# An antibody Fv against a DUF7352 domain-containing protein

The target is a DUF7352 domain-containing protein from Bacillaceae.

Target sequence: MKSIFKYNLKLVLTQNLELPEGAKVLSVANQKDQLVLWAIVDPKVKEMDDYTVVIGTTGDPLLDTASYMDFIGTVMFDNDTFVAHVFCEKL

Starting Fv, numbered sequentially along each chain: VH: QVQLVQSGAEVKKPGASVKVSCKASGYTPTVYFINWVRQAPGQGLEWMGEIFMNLNYTYYDEKFQGRVTMTRDTSISTAYMELSRLRSDDTAVYYCARTEHFGAGEALYWGQGTTVTVSS VL: DIQMTQSPSFLSASVGDRVTITCRASQSIDIFLAWYQQKPEKAPKRLIYKASTLDSGVPSRFSGSGSGTEFTLTISSLQPEDFATYYCQQGVSYPYTFGQGTKLEIK

The two are predicted to dock like this:
Amino acid sequence: MKSIFKYNLKLVLTQNLELPEGAKVLSVANQKDQLVLWAIVDPKVKEMDDYTVVIGTTGDPLLDTASYMDFIGTVMFDNDTFVAHVFCEKL
Amino acid sequence: QVQLVQSGAEVKKPGASVKVSCKASGYTPTVYFINWVRQAPGQGLEWMGEIFMNLNYTYYDEKFQGRVTMTRDTSISTAYMELSRLRSDDTAVYYCARTEHFGAGEALYWGQGTTVTVSS
Amino acid sequence: DIQMTQSPSFLSASVGDRVTITCRASQSIDIFLAWYQQKPEKAPKRLIYKASTLDSGVPSRFSGSGSGTEFTLTISSLQPEDFATYYCQQGVSYPYTFGQGTKLEIK
């Protein structure tokens, strides 16, 4: 039985995210000023895969690796003055 | 014109807590972070964590997990760092520093430092 | 954690010398590296950010280069006020680690 789980992300250029094996990344959102990522997971799976998450801001230099990663979404904060573009890749 | 002014020196006993303030004046950008960095006598710089002043985001180095709390009061443009269960090896100068851009630990503006001495 | 290793830890040089300090990251940090100068009993002062961008008011004898894992700070002609400790710092992921520092002393 699979479920959709929420994972908190940090507002940094790059971070590691661990998800259960077989997870499918869905989307990102701003939930009460928290950057969150949603994924389909099997809650009974104990083995973990590592993902890299890269965040870019509009108009700023982007980490080179982000151009080869899956784009997940754009999330806005602080009355749309802070805009995060989120990329993710399984390691 | 940007200035970060920190609270004064503190002398503490082991087991106590210390709370250092960092008040910003001058231009305030729409988005900014306050970083906390310490330096033990004769040692290098050690990043402790940061607080996103616009949102309630804090990030701590795991070395300080459970002992550090970073807070803010945006109405007076002030950030705080509290370190609990102090040990003699927490003796250091504690700096606040402002990052002007998203996600970078590249601090342009630094406070003058606050000396915290932990001795019996 | 991304480890930042500076070399050398100590450097003796004379006024007028060209010096180079290196900083190596344990994994790629792209260009997101800053260089700081610190004099005794003073807060660090940022000299360079994003590997090679010189801060306003910093003398042009300072320059930075590199990307990925290896970075250099160069001072083309040392002045008396340049004798200090220099730190690099990565800004891509928590914790935002510093190098251990390079103390530049008068020979």

All structures and effects on binding described here come from prediction, not from laboratory measurement.

## Heavy-chain Y57I

Heavy-chain Y57 lies against target L11 and D33 and hydrogen-bonds to the D33 backbone. When Y57I is introduced, the predicted complex is about as tight as before, and the starting design is kept. Isoleucine only grazes those residues and cannot form the hydrogen bond, which suggests that the tyrosine's contacts contribute little in this setting.

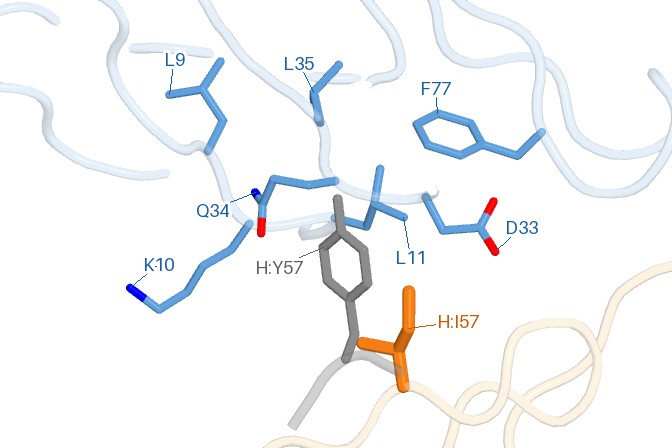
Heavy-chain Y57I, with the old side chain in gray, the new one in orange, and target residues including L11 and D33 in blue. Only one of the repeated predictions is pictured each time, with dashes for its possible hydrogen bonds; the discussion ignores those that don't recur across predictions.

## Light-chain F32Y

Light-chain F32 rests on target L13, P61 and L63. With F32Y, the binder is predicted to hold the target about as firmly, so the substitution is set aside. Tyrosine keeps both leucine contacts, but neither it nor light-chain K50 now packs against P61. The added hydroxyl appears to offer nothing to this nonpolar patch.

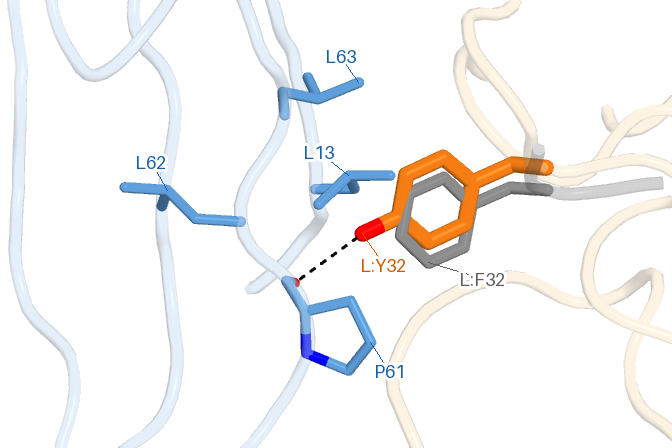
Light-chain F32Y beside target L13, P61, L62 and L63.

## Heavy-chain F102L

Heavy-chain F102, in CDR-H3, sits among target L11, V12, L13, I55, T57 and F82. Predicted binding goes up with F102L, making this the best design so far. Leucine retains all of these contacts except L11. No added contact explains the gain, but a smaller, branched side chain may fit this largely hydrophobic pocket more comfortably than a rigid ring.

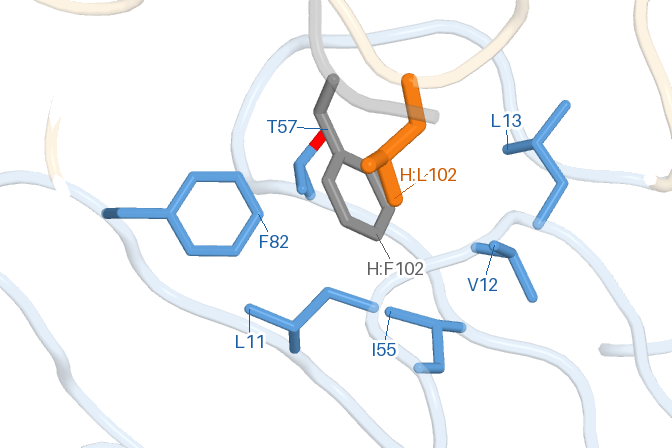
Heavy-chain F102L among target L11, V12, L13, I55, T57 and F82.

## Heavy-chain L55W + Y57T + light-chain D30H

Heavy-chain L55 now touches target D33, F77 and D78, while heavy-chain Y57 meets L11, D33 and Q34 and hydrogen-bonds to the backbone of D33 and L35. Light-chain D30 touches target L63 and bonds to the D64 backbone, close to that residue's like charge.

L55W + Y57T + D30H likely makes the Fv a far looser binder than the best design so far, and is dropped. The modelled placement is too uncertain to give new contacts or to show which substitution is responsible.

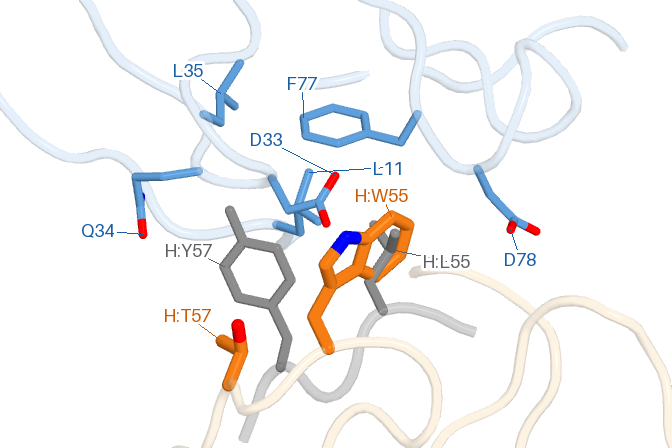
Heavy-chain L55W + Y57T with target residues including L11, D33, F77 and D78.

## Heavy-chain L55I + light-chain F32L

Heavy-chain L55 contacts target D33, F77 and D78, and light-chain F32 covers target L13, P61 and L63. The predicted effect of L55I + F32L on binding is strongly positive, and both substitutions are carried forward.

Isoleucine keeps the same three partners, while the new leucine reaches only L13. Nearby, heavy-chain N56 gains a backbone hydrogen bond to target D33, and heavy-chain Y57 trades its bonds to D33 and L35 for one to the L11 backbone. Heavy-chain L102 also picks up L11. Isoleucine's branching near the backbone may reseat CDR-H2, although neither substitution is tested alone.

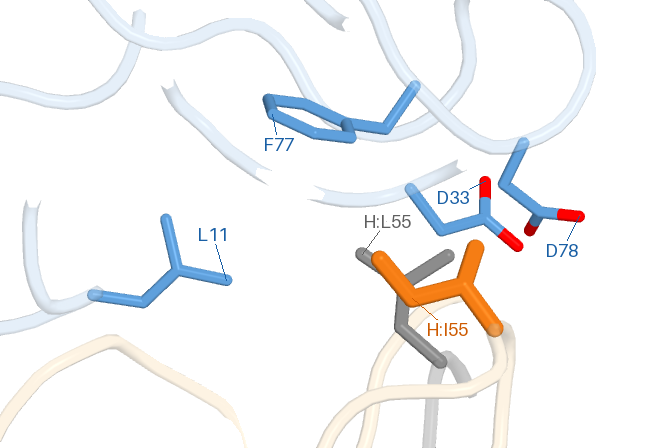
Heavy-chain L55I beside target L11, D33, F77 and D78.

## Heavy-chain G105L + E106G + light-chain L32F

Heavy-chain G105 and E106 have no consistent contact with the target, and light-chain L32 touches only target L13. Once G105L + E106G + L32F is in place, the Fv is predicted to bind more tightly, and this becomes the best design so far.

The restored phenylalanine spans target L13, P61, L62 and L63. The two new heavy-chain residues still make no lasting contact, but heavy-chain H101 now meets target D60. Heavy-chain A104 and light-chain V92 settle against target L13 as heavy-chain L102 leaves it. Hydrogen bonds from heavy-chain N56 and light-chain Y94 are lost. The gain could reflect the broader ring, a reshaped CDR-H3, or both.

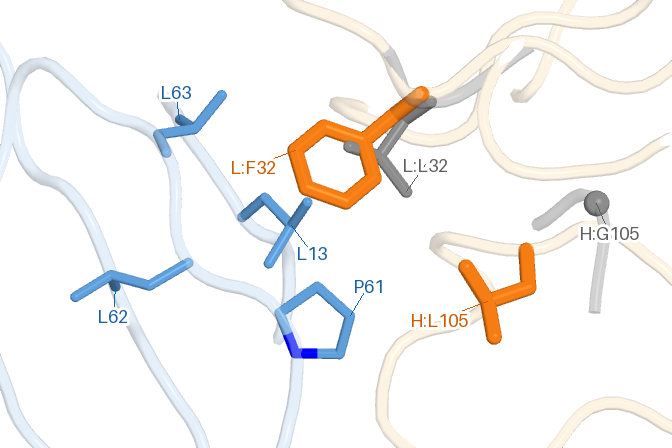
Light-chain L32F + heavy-chain G105L with target L13, P61, L62 and L63.

## Heavy-chain F52V + Y57W + light-chain Y94R

Heavy-chain F52 bridges target L11 and F82, heavy-chain Y57 touches L11 and bonds to its backbone, and light-chain Y94 lies against target K10 and V12. When F52V + Y57W + Y94R is introduced, the modelled complex is far weaker, and the design is discarded.

Valine loses steady contact, tryptophan meets K10 and L11, and arginine keeps only V12. The hydrogen bond from heavy-chain N54 to target D78 also disappears. Lost hydrophobic packing and a positive charge near K10 are both plausible causes.

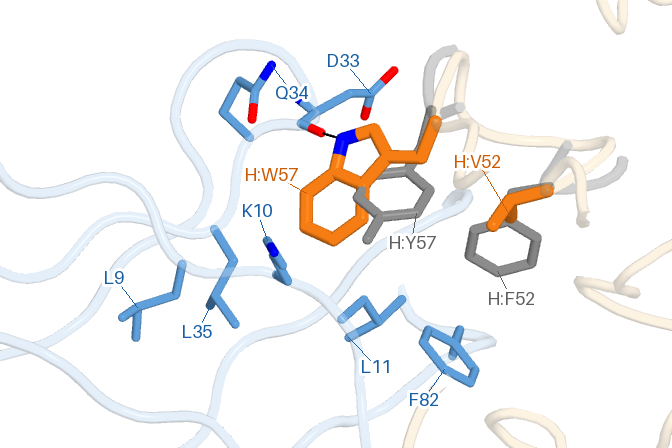
Heavy-chain Y57W + F52V with target residues including K10, L11 and F82.

## Light-chain Y94I

Light-chain Y94 presses against target K10 and V12. With Y94I, the binder is expected to hold the target less firmly, so tyrosine stays. Isoleucine touches the same two residues, but light-chain Y96 loses its contact with V12. The broad tyrosine side chain may help to arrange neighboring packing as well as supplying its own.

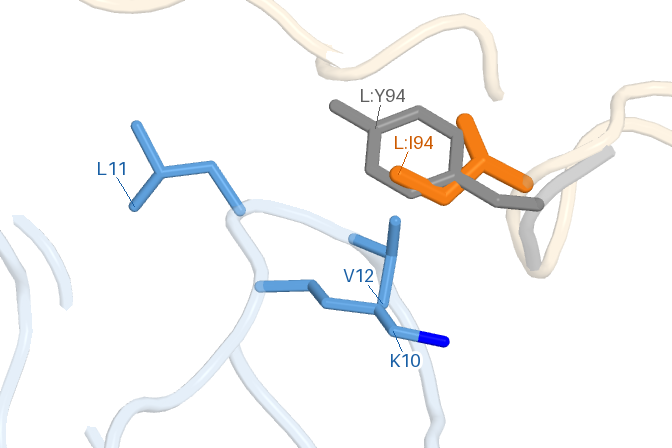
Light-chain Y94I beside target K10, L11 and V12.

## Heavy-chain Y57D + light-chain F32V

Heavy-chain Y57 engages target L11, and light-chain F32 covers target L13, P61, L62 and L63. Computed binding goes down with Y57D + F32V, and neither is kept.

Aspartate scarcely reaches L11, and valine retains only L13. That target leucine regains heavy-chain L102 but loses heavy-chain A104 and light-chain V92. Thinner packing or a charge beside nonpolar L11 may be responsible. Valine's short reach is not a sufficient explanation, since the design containing F32L did well with the same lone contact.

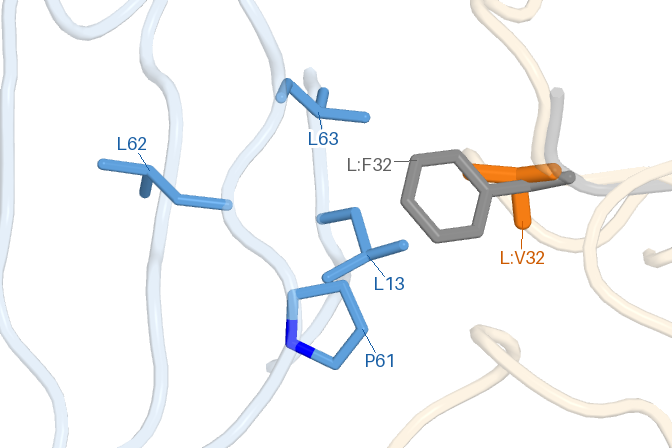
Light-chain F32V beside target L13, P61, L62 and L63.

## Heavy-chain F52I + N56Y + Y57F

In the heavy chain, F52 contacts target L11 and F82, N56 brushes target D33 and Q34, and Y57 packs against L11 and bonds to its backbone. F52I + N56Y + Y57F likely gives a looser binder than the best design so far, which is retained.

Isoleucine keeps only L11, and the new phenylalanine shifts to target K10. The new tyrosine rests on D33, with backbone hydrogen bonds to D33 and Q34, while contacts around target D78, T81 and F82 rearrange. The added bonds apparently fail to offset what is lost, perhaps chiefly around L11.

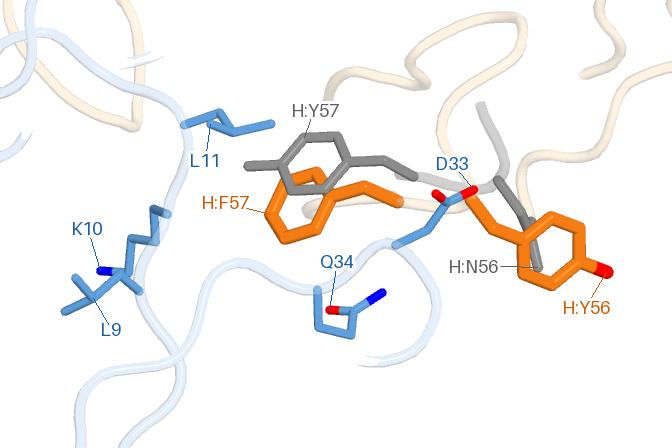
Heavy-chain Y57F + N56Y with target L9, K10, L11, D33 and Q34.

## Heavy-chain F52S + Y57T + L102W

Heavy-chain F52 and Y57 both touch target L11, with F52 also reaching F82. Heavy-chain L102 sits among target L11, V12, I55, T57 and F82. The computed effect of F52S + Y57T + L102W on binding is negative, and the design is set aside.

Tryptophan keeps the pocket contacts and adds target L13, but serine has no stable partner and threonine only skims L11. Heavy-chain N54 again loses its bond to target D78. The cost may come from removing two CDR-H2 rings, or from crowding a pocket where leucine already outperforms phenylalanine.

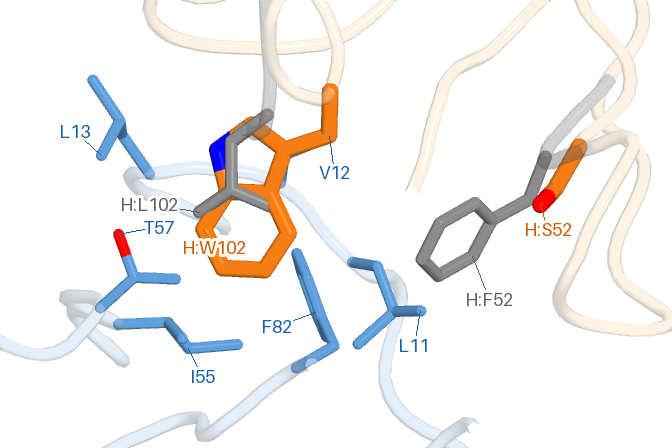
Heavy-chain L102W + F52S with target L11, V12, L13, I55, T57 and F82.

## Heavy-chain I55V + L102P + light-chain Y94F

Heavy-chain I55 touches target D33, F77 and D78, heavy-chain L102 fills the hydrophobic pocket, and light-chain Y94 meets target K10 and V12. Once I55V + L102P + Y94F is in place, the Fv is predicted to bind far more loosely, and none of the three is kept.

Phenylalanine preserves the tyrosine's contacts, but valine retains only D33 and proline only target L11. The vacated pocket and the lost contact with F77 are likely contributors, and proline may also constrain the CDR-H3 backbone.

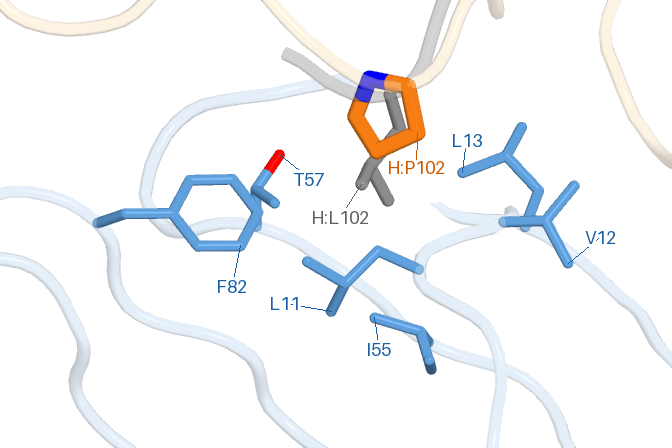
Heavy-chain L102P with target L11, V12, L13, I55, T57 and F82.

## Heavy-chain Y57R + light-chain G91Q

Heavy-chain Y57 packs against target L11 and bonds to its backbone, while light-chain G91 lies at the edge of contact with target L13. When Y57R + G91Q is introduced, the predicted complex is weaker, so the pair is dropped.

Arginine turns toward target D33 and hydrogen-bonds to Q34, glutamine still only grazes L13, and heavy-chain T30 leaves target T81. The new polar contact may be a poor exchange, or glutamine may be awkward to accommodate in place of glycine.

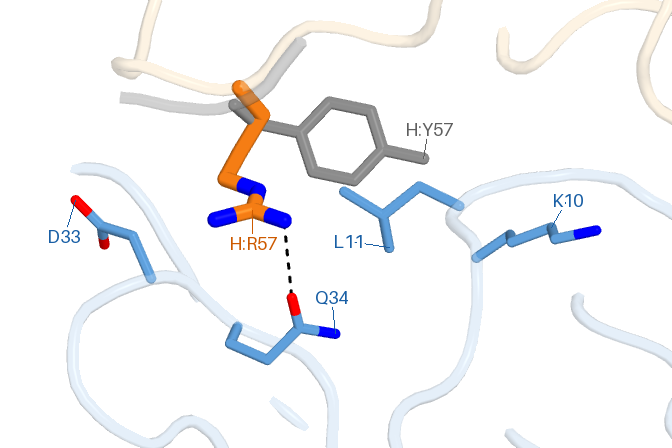
Heavy-chain Y57R beside target K10, L11, D33 and Q34.

## Heavy-chain H101S

Heavy-chain H101 touches and hydrogen-bonds to target D60. Predicted binding stays about level with H101S, and histidine is retained. Serine hydrogen-bonds to both target T57 and D60, and heavy-chain L102 regains target L13. A small polar group seems able to stand in for the ring here.

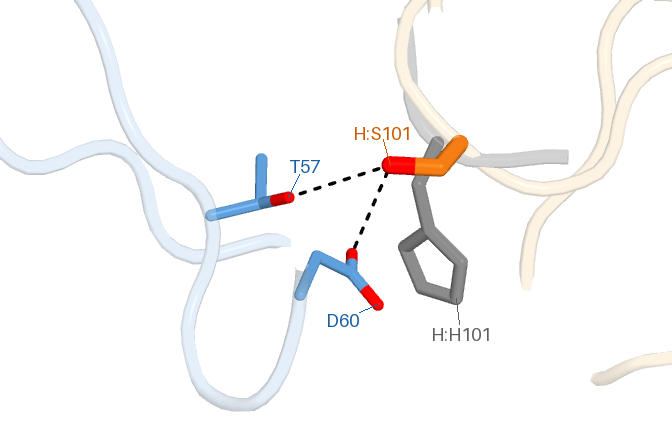
Heavy-chain H101S beside target T57 and D60.

## Heavy-chain Y59W + light-chain V92K

Heavy-chain Y59 rests against target K10. Light-chain V92 packs against target L13 and T14 and pairs with both through backbone hydrogen bonds. Y59W + V92K likely makes the Fv a much looser binder than the best design so far, and is not carried forward.

Tryptophan keeps the K10 contact, and light-chain K50 gains target P61. The new lysine holds T14 and reaches target L63, but loses both the packing and the bond to L13. Placing a charge among these leucines may disturb the backbone pairing, although a cost from tryptophan cannot be excluded.

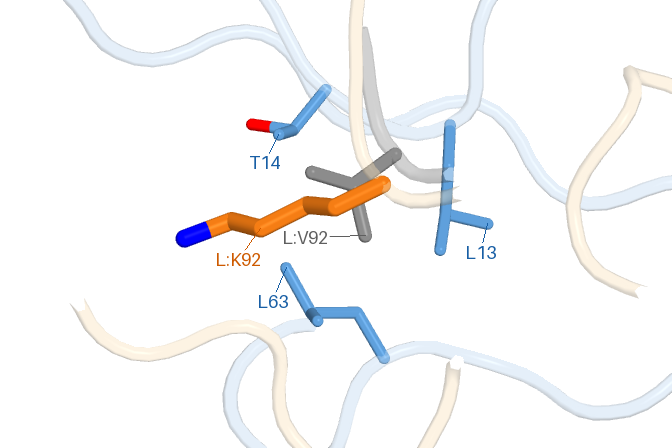
Light-chain V92K beside target L13, T14 and L63.

## Light-chain K50Y

Light-chain K50 makes only glancing contact with target P61. The predicted effect of K50Y on binding is about neutral, and lysine stays. Tyrosine packs against P61, while target L13 exchanges heavy-chain A104 for heavy-chain L102 as a partner. Extra contact with P61 may add little because light-chain F32 already covers it.

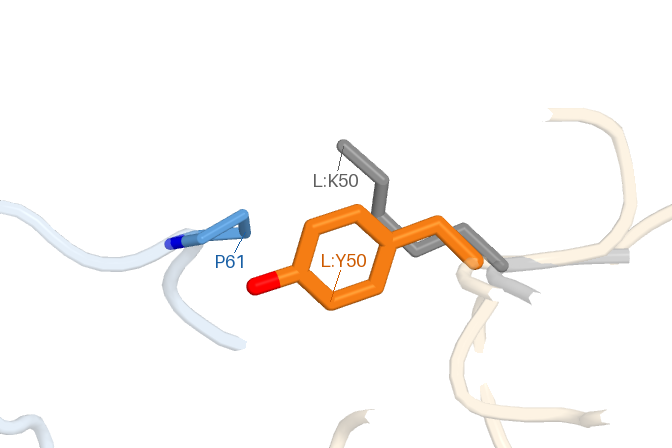
Light-chain K50Y beside target P61.

## Heavy-chain L55I + F102L + G105L + E106G

The best design overall carries these four heavy-chain substitutions, with light-chain position 32 back at its original phenylalanine. It is predicted to bind far better than the starting Fv, and its interface is modelled with confidence.

Final sequence: VH: QVQLVQSGAEVKKPGASVKVSCKASGYTPTVYFINWVRQAPGQGLEWMGEIFMNINYTYYDEKFQGRVTMTRDTSISTAYMELSRLRSDDTAVYYCARTEHLGALGALYWGQGTTVTVSS VL: DIQMTQSPSFLSASVGDRVTITCRASQSIDIFLAWYQQKPEKAPKRLIYKASTLDSGVPSRFSGSGSGTEFTLTISSLQPEDFATYYCQQGVSYPYTFGQGTKLEIK

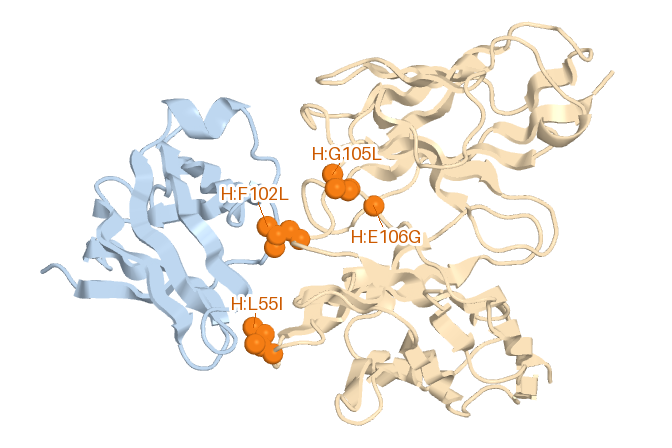
The whole final complex, with the target in pale blue, the binder in pale orange, and side chains that differ from the start as orange spheres.

## What the target wants from a binder

The predictions favor well-fitted nonpolar side chains around target L11, V12, L13 and F82. In the heavy chain, leucine at 102 suits the pocket better than phenylalanine, the only improvement traced to a single substitution. Evidence from combined substitutions supports heavy-chain F52 across target L11 and F82, heavy-chain I55 against target F77, and heavy-chain L105 and G106, which would have to act indirectly. In the light chain, the favored arrangement has tyrosine at 94 against target K10 and V12, valine at 92 paired with the backbone of target L13 and T14, and phenylalanine at 32, where tyrosine and leucine also appear tolerable.

Hydrogen bonds from heavy-chain N54 to target D78 and from heavy-chain H101 to target D60 accompany this packing. Serine at heavy-chain 101 and tyrosine at light-chain 50 leave predicted binding about unchanged, as does isoleucine at heavy-chain 57 in the starting design.

The predictions disfavor isoleucine at light-chain 94. They also disfavor designs that shrink heavy-chain F52, put proline or tryptophan at heavy-chain 102, or add charge at heavy-chain 57 or light-chain 92 or 94, though each of these appears only alongside other substitutions. Throughout, the fit of a side chain seems to matter more than the number of residues it touches.